# A minibinder against an Rrf2 family regulator from Vibrio fluvialis

The surface this binder covers on the Vibrio fluvialis Rrf2 family transcriptional regulator is largely helical. Near the target's C-terminus, tyrosines and aliphatic side chains lie among acidic residues, beside a patch formed by alanine, glycine and proline.

Target sequence: MDKRLCLAISILLEIASRGPDGKPATTQELANDLGASKTVTENILILLSRNGFIRARRAIGYQMATSPELITVHQVNKTVSSSNKKPFKSNVWAERIRSEEMTTTLYDLLTEMKYEEIVQ

Starting binder, 85 residues: ETKEEAEARVAERLEEFAEKNPKYKKFRMPSWDGGPGSKEVDESKRFRRMTRPSKIRLIKILIKHTKNPEDRAFLEEMLEELESN

Computed backbone of the complex, before any changes:
Amino acid sequence: MDKRLCLAISILLEIASRGPDGKPATTQELANDLGASKTVTENILILLSRNGFIRARRAIGYQMATSPELITVHQVNKTVSSSNKKPFKSNVWAERIRSEEMTTTLYDLLTEMKYEEIVQ
Amino acid sequence: ETKEEAEARVAERLEEFAEKNPKYKKFRMPSWDGGPGSKEVDESKRFRRMTRPSKIRLIKILIKHTKNPEDRAFLEEMLEELESN
């Protein structure tokens, strides 16, 4: 999994876990919570905001702008990955596996994460 | 029967499973259907909103961590229904 994609998904999960009424998350809070540099975190937040996943509340932080069930891993990957990289030709099995992972939504991830927490 | 019908039946079965296993009733997911103050949703409604691959993964998580043989068999029937449709 690409480091930028993993960080972007982690950022979105943190913001979404606060719910539709949750307190907006600041760049510093997200960087601290995720163990990432503030600069990298801010760059990803800007990309996610420009693409409508989150919105900036000036001087307050970021909150979800789109319902988690409408956000796919594929959409996030397209947003934060380098668009200048052409993937190697892949076989049918690689495409099938990637396709299933890429249709997973943020809502799916939140739900699976909560169940994993309960079963431990 | 359609995929949607099978998924709806499995969602109802998940609610039955949760009634027998109260620890799964302890958490709620925020509802993103409404604005501020949206209510948390039950297991069946939460399950219906998931994508099919994630529904399958969720049932596998439950099977992996369920020790009671009757509950495990119930979950395995749910999984087969999803995978066969």
């Amino acid at each position: 999994m690409d480091k930028r994609l993993c960080l972007a998904i982690s950022i979105l999960l943190e913001i979404a876990s606060r719910g539709p009424d949750g307190k907006p998350a600041t760049t510093q809070e997200l960087a601290n919570d995720l163990g990432a540099s503030k600069t990298v975190t801010e760059n990803i937040l800007i990309l996610l905001s420009r693409n409508g996943f989150i919105r900036a509340r000036r001087a307050i932080g970021y909150q979800m702008a789109t319902s988690p069930e409408l956000i796919t891993v594929h959409q996030v990957n397209k947003t934060v990955s380098s668009s200048n990289k052409k993937p190697f030709k892949s076989n049918v099995w690689a495409e099938r596996i990637r396709s299933e992972e890429m249709t997973t939504t943020l809502y799916d991830l939140l739900t699976e994460m909560k169940y994993e927490e309960i079963v431990q | 029967e359609t995929k949607e019908e099978a998924e709806a039946r499995v969602a109802e079965r998940l609610e039955e499973f949760a009634e027998k296993n109260p620890k799964y009733k302890k958490f709620r997911m925020p509802s993103w259907d409404g604005g501020p103050g949206s209510k948390e949703v039950d297991e069946s409604k939460r399950f219906r909103r998931m994508t099919r691959p994630s529904k399958i993964r969720l049932i596998k998580i439950l099977i992996k961590h369920t020790k009671n043989p009757e509950d495990r068999a119930f979950l395995e029937e749910m999984l087969e229904e999803l995978e066969s449709n």

The binder meets this surface with its second, third and fourth helices and the loops between them. All structures and binding outcomes here are computed predictions, with no affinity measurement behind them. Each variant adds one mutation to the incumbent, the best design so far, which at first is the starting binder.

## L to Y at position 62

With this mutation, the binder is predicted to bind far less strongly. Its L62, in helix 4, rests against target Y115, whereas the variant has no reliably modelled pose. A larger ring bearing a hydroxyl may not fit here, and leucine stays.

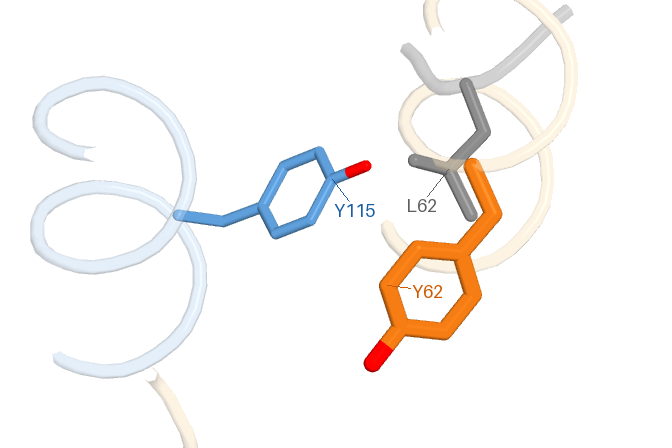
L to Y at position 62 beside target Y115, with the old side chain gray, the new one orange and the target blue. The close-ups each come from a single predicted structure, whose polar contacts are dashed; the text follows the consensus of the predictions, so the two can differ.

## R to W at position 46

Introduced into the incumbent, tryptophan produces a large loss in predicted binding. Binder R46, in helix 3, only grazes target Y107 and Y115, yet the variant cannot be placed with confidence. Such faint contacts do not explain the loss. Arginine is kept.

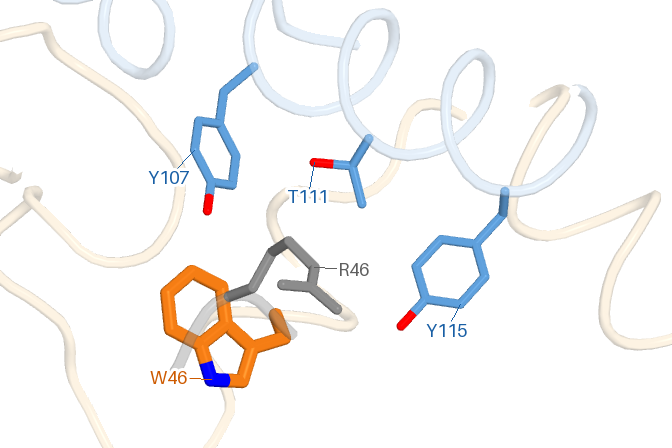
R to W at position 46, laid onto the earlier pose, with target Y107, T111 and Y115.

## H to V at position 65

Binding is expected to fall sharply relative to the incumbent. Binder H65, in helix 4, lies against target V119, and the variant's placement is uncertain. Valine suits a hydrophobic partner chemically but may be too short to reach it. Histidine remains.

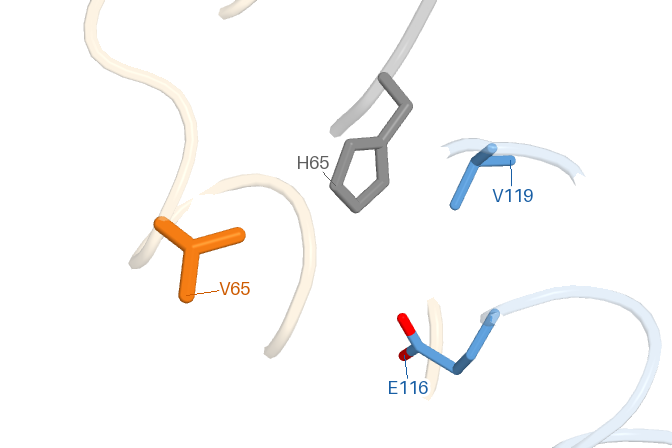
H to V at position 65, laid onto the earlier pose, with target E116 and V119.

## K to G at position 23

With glycine, the modelled binder holds the target far less firmly. Its K23, in helix 2, leans on target I118, and no dependable pose emerges without it. Glycine removes the side chain and tends to destabilize helices, either of which could matter. Lysine stays.

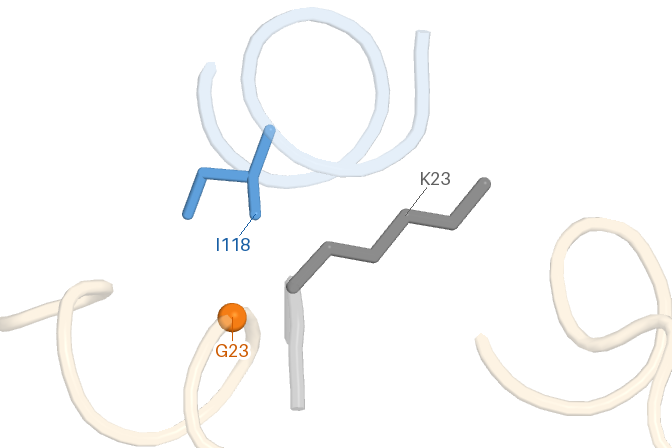
K to G at position 23, with target I118.

## T to I at position 51

This variant shows greatly reduced predicted binding. Binder T51, in the loop before helix 4, sits against target D108 and hydrogen-bonds to it through both backbone and side chain. Isoleucine has no hydroxyl to offer the carboxylate, which may be why no clear pose results. Threonine is retained.

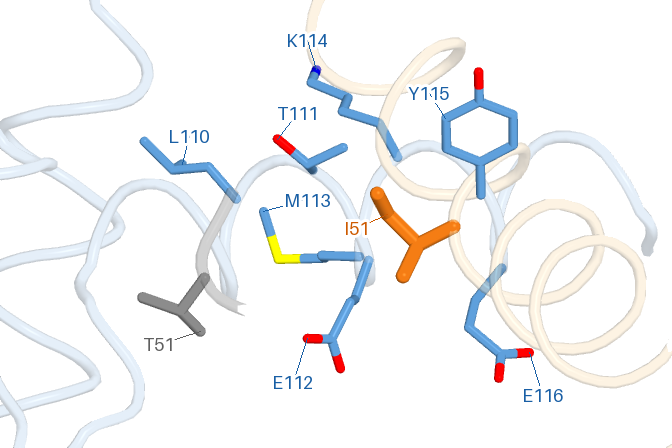
T to I at position 51, laid onto the earlier pose, with target L110 through E116.

## M to V at position 50

If the binder takes valine here, it is predicted to bind much more weakly. Its loop residue M50 covers target Y107 and T111, while the variant has no trustworthy placement. A short, branched side chain probably cannot span both. Methionine stays.

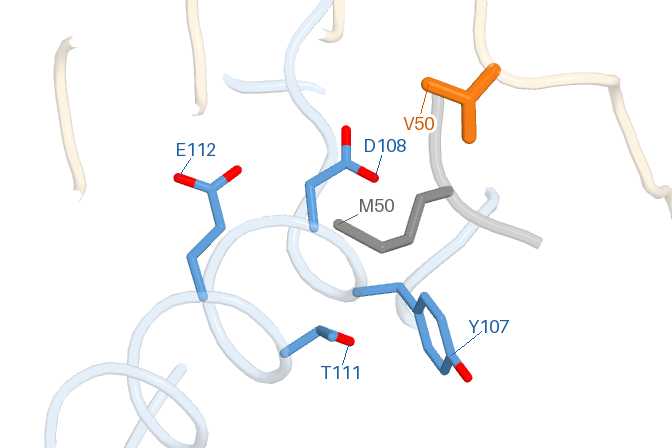
M to V at position 50, laid onto the earlier pose, with target Y107, D108, T111 and E112.

## I to Y at position 61

This mutation produces a large loss in computed binding. Binder I61, in helix 4, presses against target E116, and with tyrosine the arrangement of the complex becomes uncertain. The long ring may crowd the facing helices. The incumbent stands.

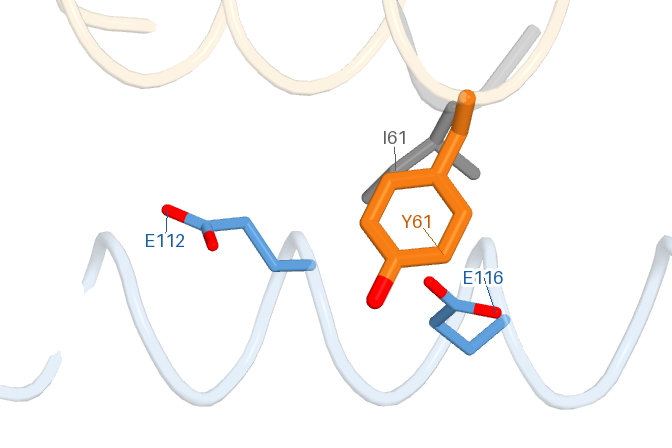
I to Y at position 61, laid onto the earlier pose, with target E112 and E116.

## S to W at position 38

Binding is expected to decrease. The binder's loop residue S38 brushes target D21, and tryptophan only skims target S17, R18 and K114. Elsewhere, binder W32 gains target S67, but binder M50 loses target Y107. The added bulk seems to shift the interface without making a firm contact of its own, and serine stays.

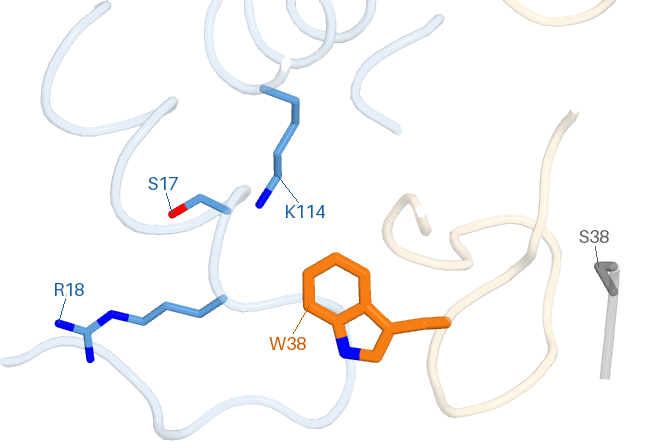
S to W at position 38, with the old binder laid onto the new pose near target S17, R18 and K114.

## F to V at position 27

With valine, the binder is predicted to hold the target far more firmly. Its F27, in the loop after helix 2, touches target K114, Y115 and I118, whereas valine keeps only Y115. The contacts alone do not explain the gain, though a compact, branched side chain may suit the loop better than an aromatic ring. This variant becomes the incumbent.

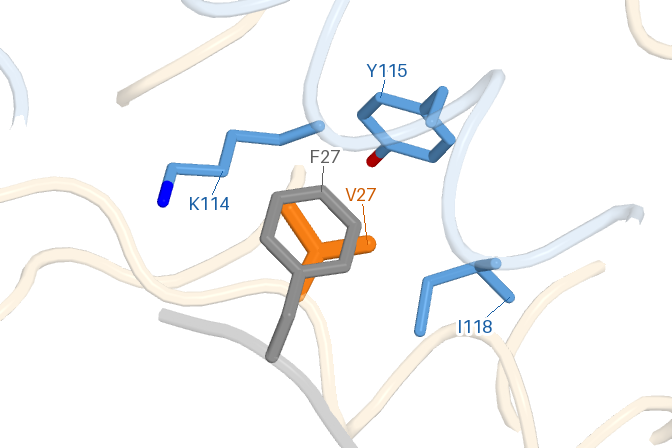
F to V at position 27, with target K114, Y115 and I118.

## T to S at position 51

The serine variant shows much weaker predicted binding than the new incumbent. Serine preserves both hydrogen bonds to target D108, but its packing moves from D108 to target T103, and binder M50 loses target Y107. Together with the isoleucine result, this suggests that both the hydroxyl and the methyl of threonine matter. Threonine stays.

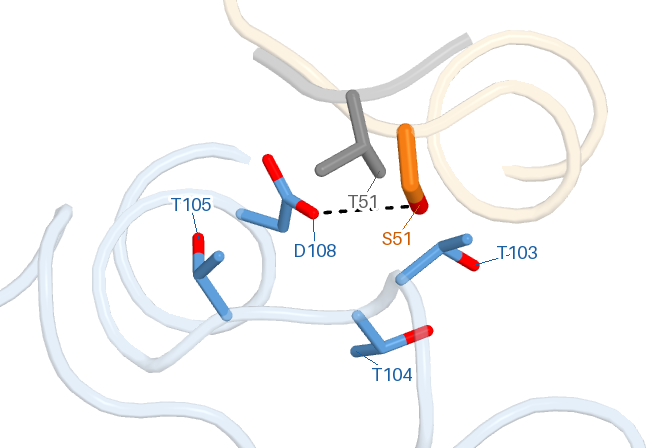
T to S at position 51, with target T103, T104, T105 and D108.

## L to W at position 58

Given tryptophan here, the binder is expected to bind far less strongly. Its L58, in helix 4, meets target Y115, and tryptophan adds target E112. Binder T51 and I61 also gain target T103 and Y115, respectively. However, binder K23 and Y24 both lose target I118, and Y24 loses target V119, as though the indole levers helix 2 away. Leucine is kept.

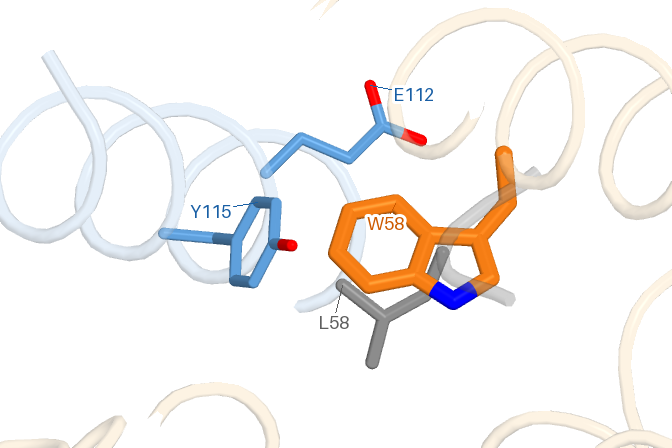
L to W at position 58, with target E112 and Y115.

## R to K at position 57

Introduced into the incumbent, lysine causes a steep loss in predicted binding. Binder R57, in helix 4, hydrogen-bonds to target T104 and lies against target E112 in a salt bridge. The variant yields no reliable pose. Lysine keeps the charge but probably cannot serve both partners as the forked guanidinium does. Arginine remains.

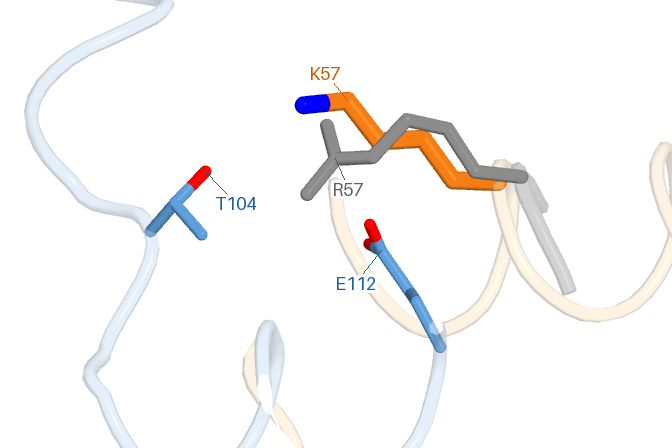
R to K at position 57, with target T104 and E112.

## V to I at position 27

Binding is expected to stay about level. Binder V27 touches target Y115, and isoleucine adds target K114 and I118, restoring the partners of phenylalanine without its penalty. Side-chain shape therefore seems to matter more than reaching those neighbours. Valine is carried forward.

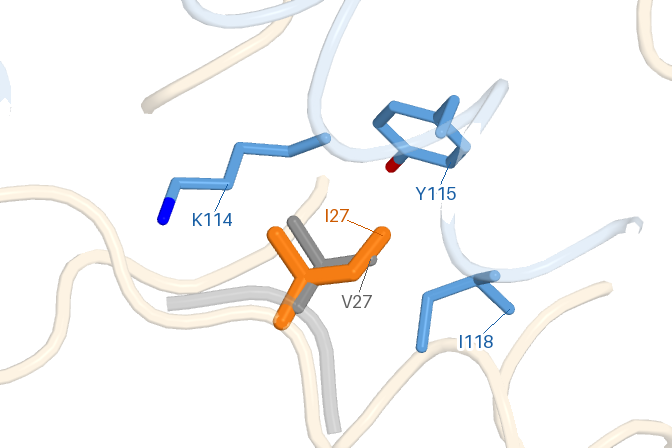
V to I at position 27, with target K114, Y115 and I118.

## E to W at position 43

With this mutation, the modelled binder holds the target less firmly. Its E43, in helix 3, scarcely reaches target Y115, while tryptophan settles against it. Binder K3 gains a salt bridge to target E100, binder Y24 a backbone hydrogen bond to target Y115, and binder V27 contact with target K114. Yet binder K23 and Y24 lose target I118, and binder R49 loses target Y107. These losses apparently outweigh the gains, and glutamate stays.

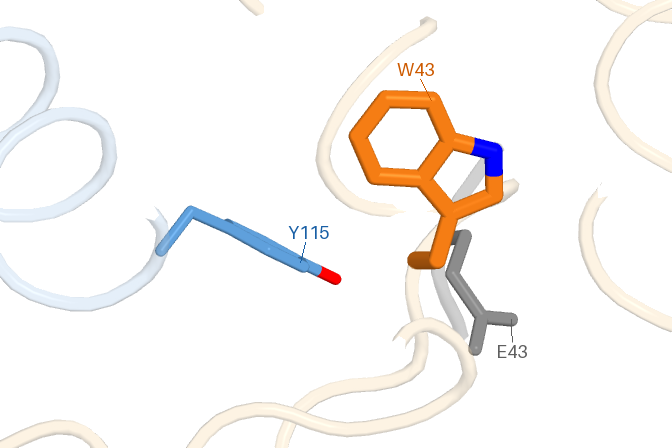
E to W at position 43, with the old binder laid onto the new pose near target Y115.

## S to G at position 54

The glycine variant shows improved predicted binding. Binder S54, early in helix 4, touches target D108 and hydrogen-bonds to target E112, whereas glycine hardly meets either. The contacts do not account for the gain; perhaps removing the side chain relieves crowding. This variant becomes the incumbent, carrying V27 and G54.

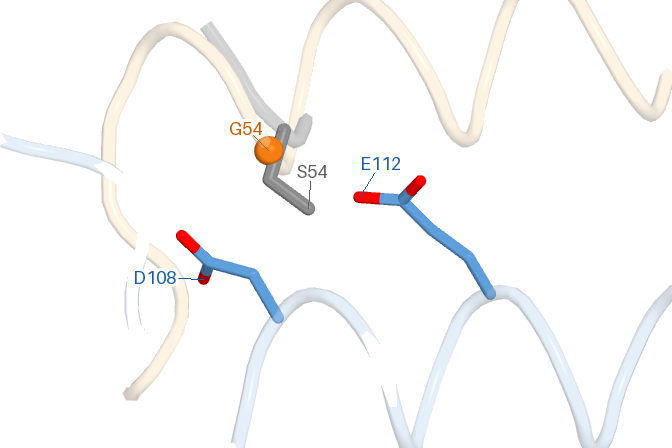
S to G at position 54, with target D108 and E112.

## M to H at position 29

If histidine takes this position, the binder is predicted to bind less strongly. Its loop residue M29 spans target Y107, L110, T111 and K114, while histidine merely brushes K114. Hydrogen bonds appear from binder W32, D33 and E43 to the target's A16 backbone, Y107 and Y115, respectively, but binder P30 and W32 lose their packing against target G19 and A16. The polar gains seem a poor exchange for nonpolar coverage. Methionine stays.

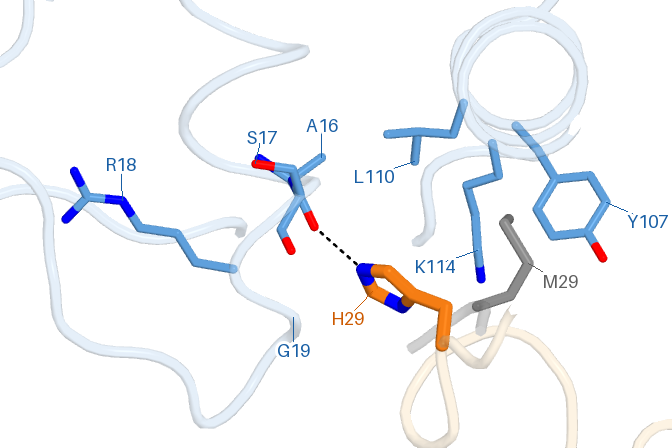
M to H at position 29, with target A16 through G19, Y107, L110 and K114.

## P to I at position 53

This mutation produces essentially no net change in predicted binding. Binder P53, in helix 4, lightly touches target T103, and isoleucine is similarly marginal against target E100, T103 and T104. The position appears peripheral, and the incumbent keeps proline.

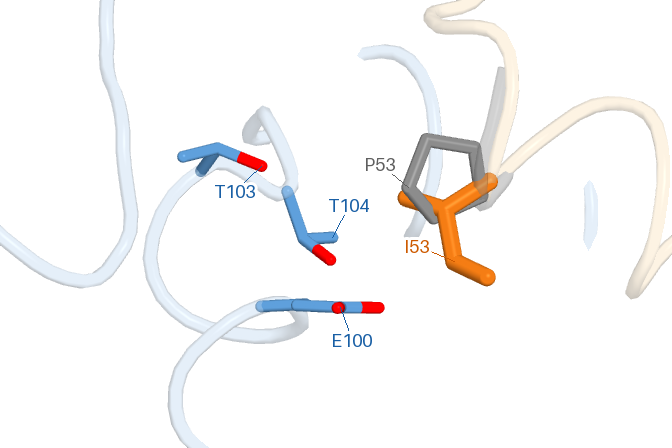
P to I at position 53, with target E100, T103 and T104.

## M to Q at position 50

Binding is expected to drop far below that of the incumbent. Binder M50 now contacts target Y107, D108 and T111. Glutamine keeps Y107 and T111, and binder E43 gains a hydrogen bond to target Y115. Since the long but polar glutamine and the nonpolar but short valine both fare badly, the site probably needs reach and hydrophobicity together. Methionine is retained.

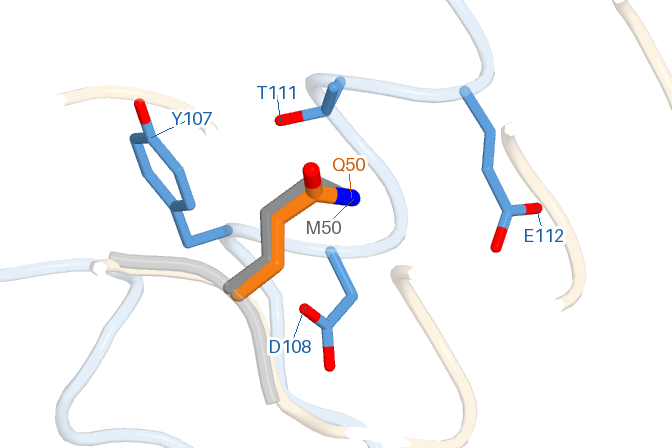
M to Q at position 50, with target Y107, D108, T111 and E112.

## M to V at position 29

The valine variant shows sharply reduced predicted binding. Like binder M29, valine contacts target Y107, L110, T111 and K114, but binder K23 loses target I118. The contacts say little about so large a loss, although a shorter side chain might tug the loop inward and displace helix 2. Methionine stays.

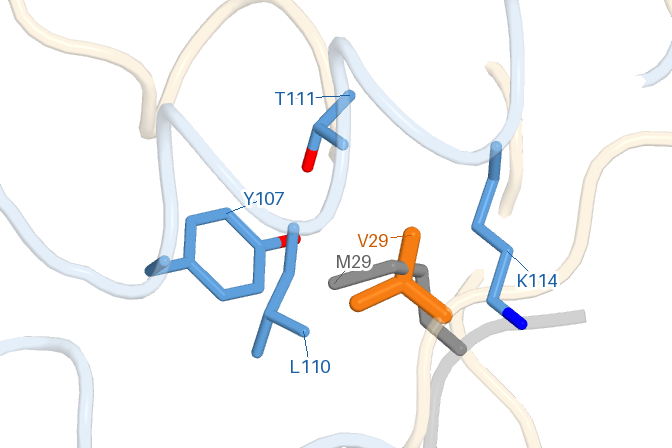
M to V at position 29, with target Y107, L110, T111 and K114.

## The resulting design and what the target favors

The best design combines F to V at position 27 with S to G at position 54. It is predicted to bind far better than the starting binder, and its interface is modelled with confidence.

Final sequence: ETKEEAEARVAERLEEFAEKNPKYKKVRMPSWDGGPGSKEVDESKRFRRMTRPGKIRLIKILIKHTKNPEDRAFLEEMLEELESN

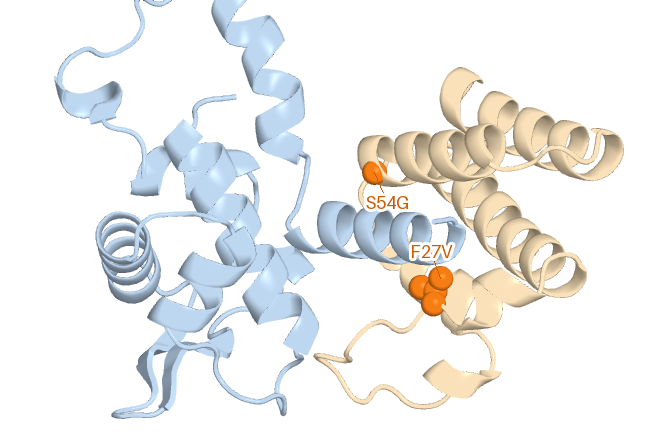
The whole final complex, with the target pale blue, the binder pale orange and the changed positions 27 and 54 as orange spheres.

The predictions favor long, flexible, nonpolar side chains over target Y107 and T111, supplied by binder M29 and M50. At the target's acidic residues they favor specific polar partners: binder T51 for D108 and binder R57 for E112, where even serine and lysine are poor substitutes. Binder W32 on the patch around target A16, P20 and P68, and the salt bridge from binder R49 to target E69, persist in the final model, though neither is tested by mutation.

Around target Y115, I118 and V119, the predictions favor keeping binder K23, Y24, L58 and H65 in contact and leaving I61 and L62 aliphatic. Every variant whose modelled pose separates binder K23 from target I118 fares worse. Valine or isoleucine is preferred to phenylalanine at binder position 27, and glycine to serine at 54, while 53 accepts proline or isoleucine.

The changes to avoid are new large aromatics at binder positions 38, 43, 46, 58, 61 and 62, and shorter or more polar replacements for the two interface methionines. On this surface, the predictions favor preserving the existing fit over adding contacts that disturb it.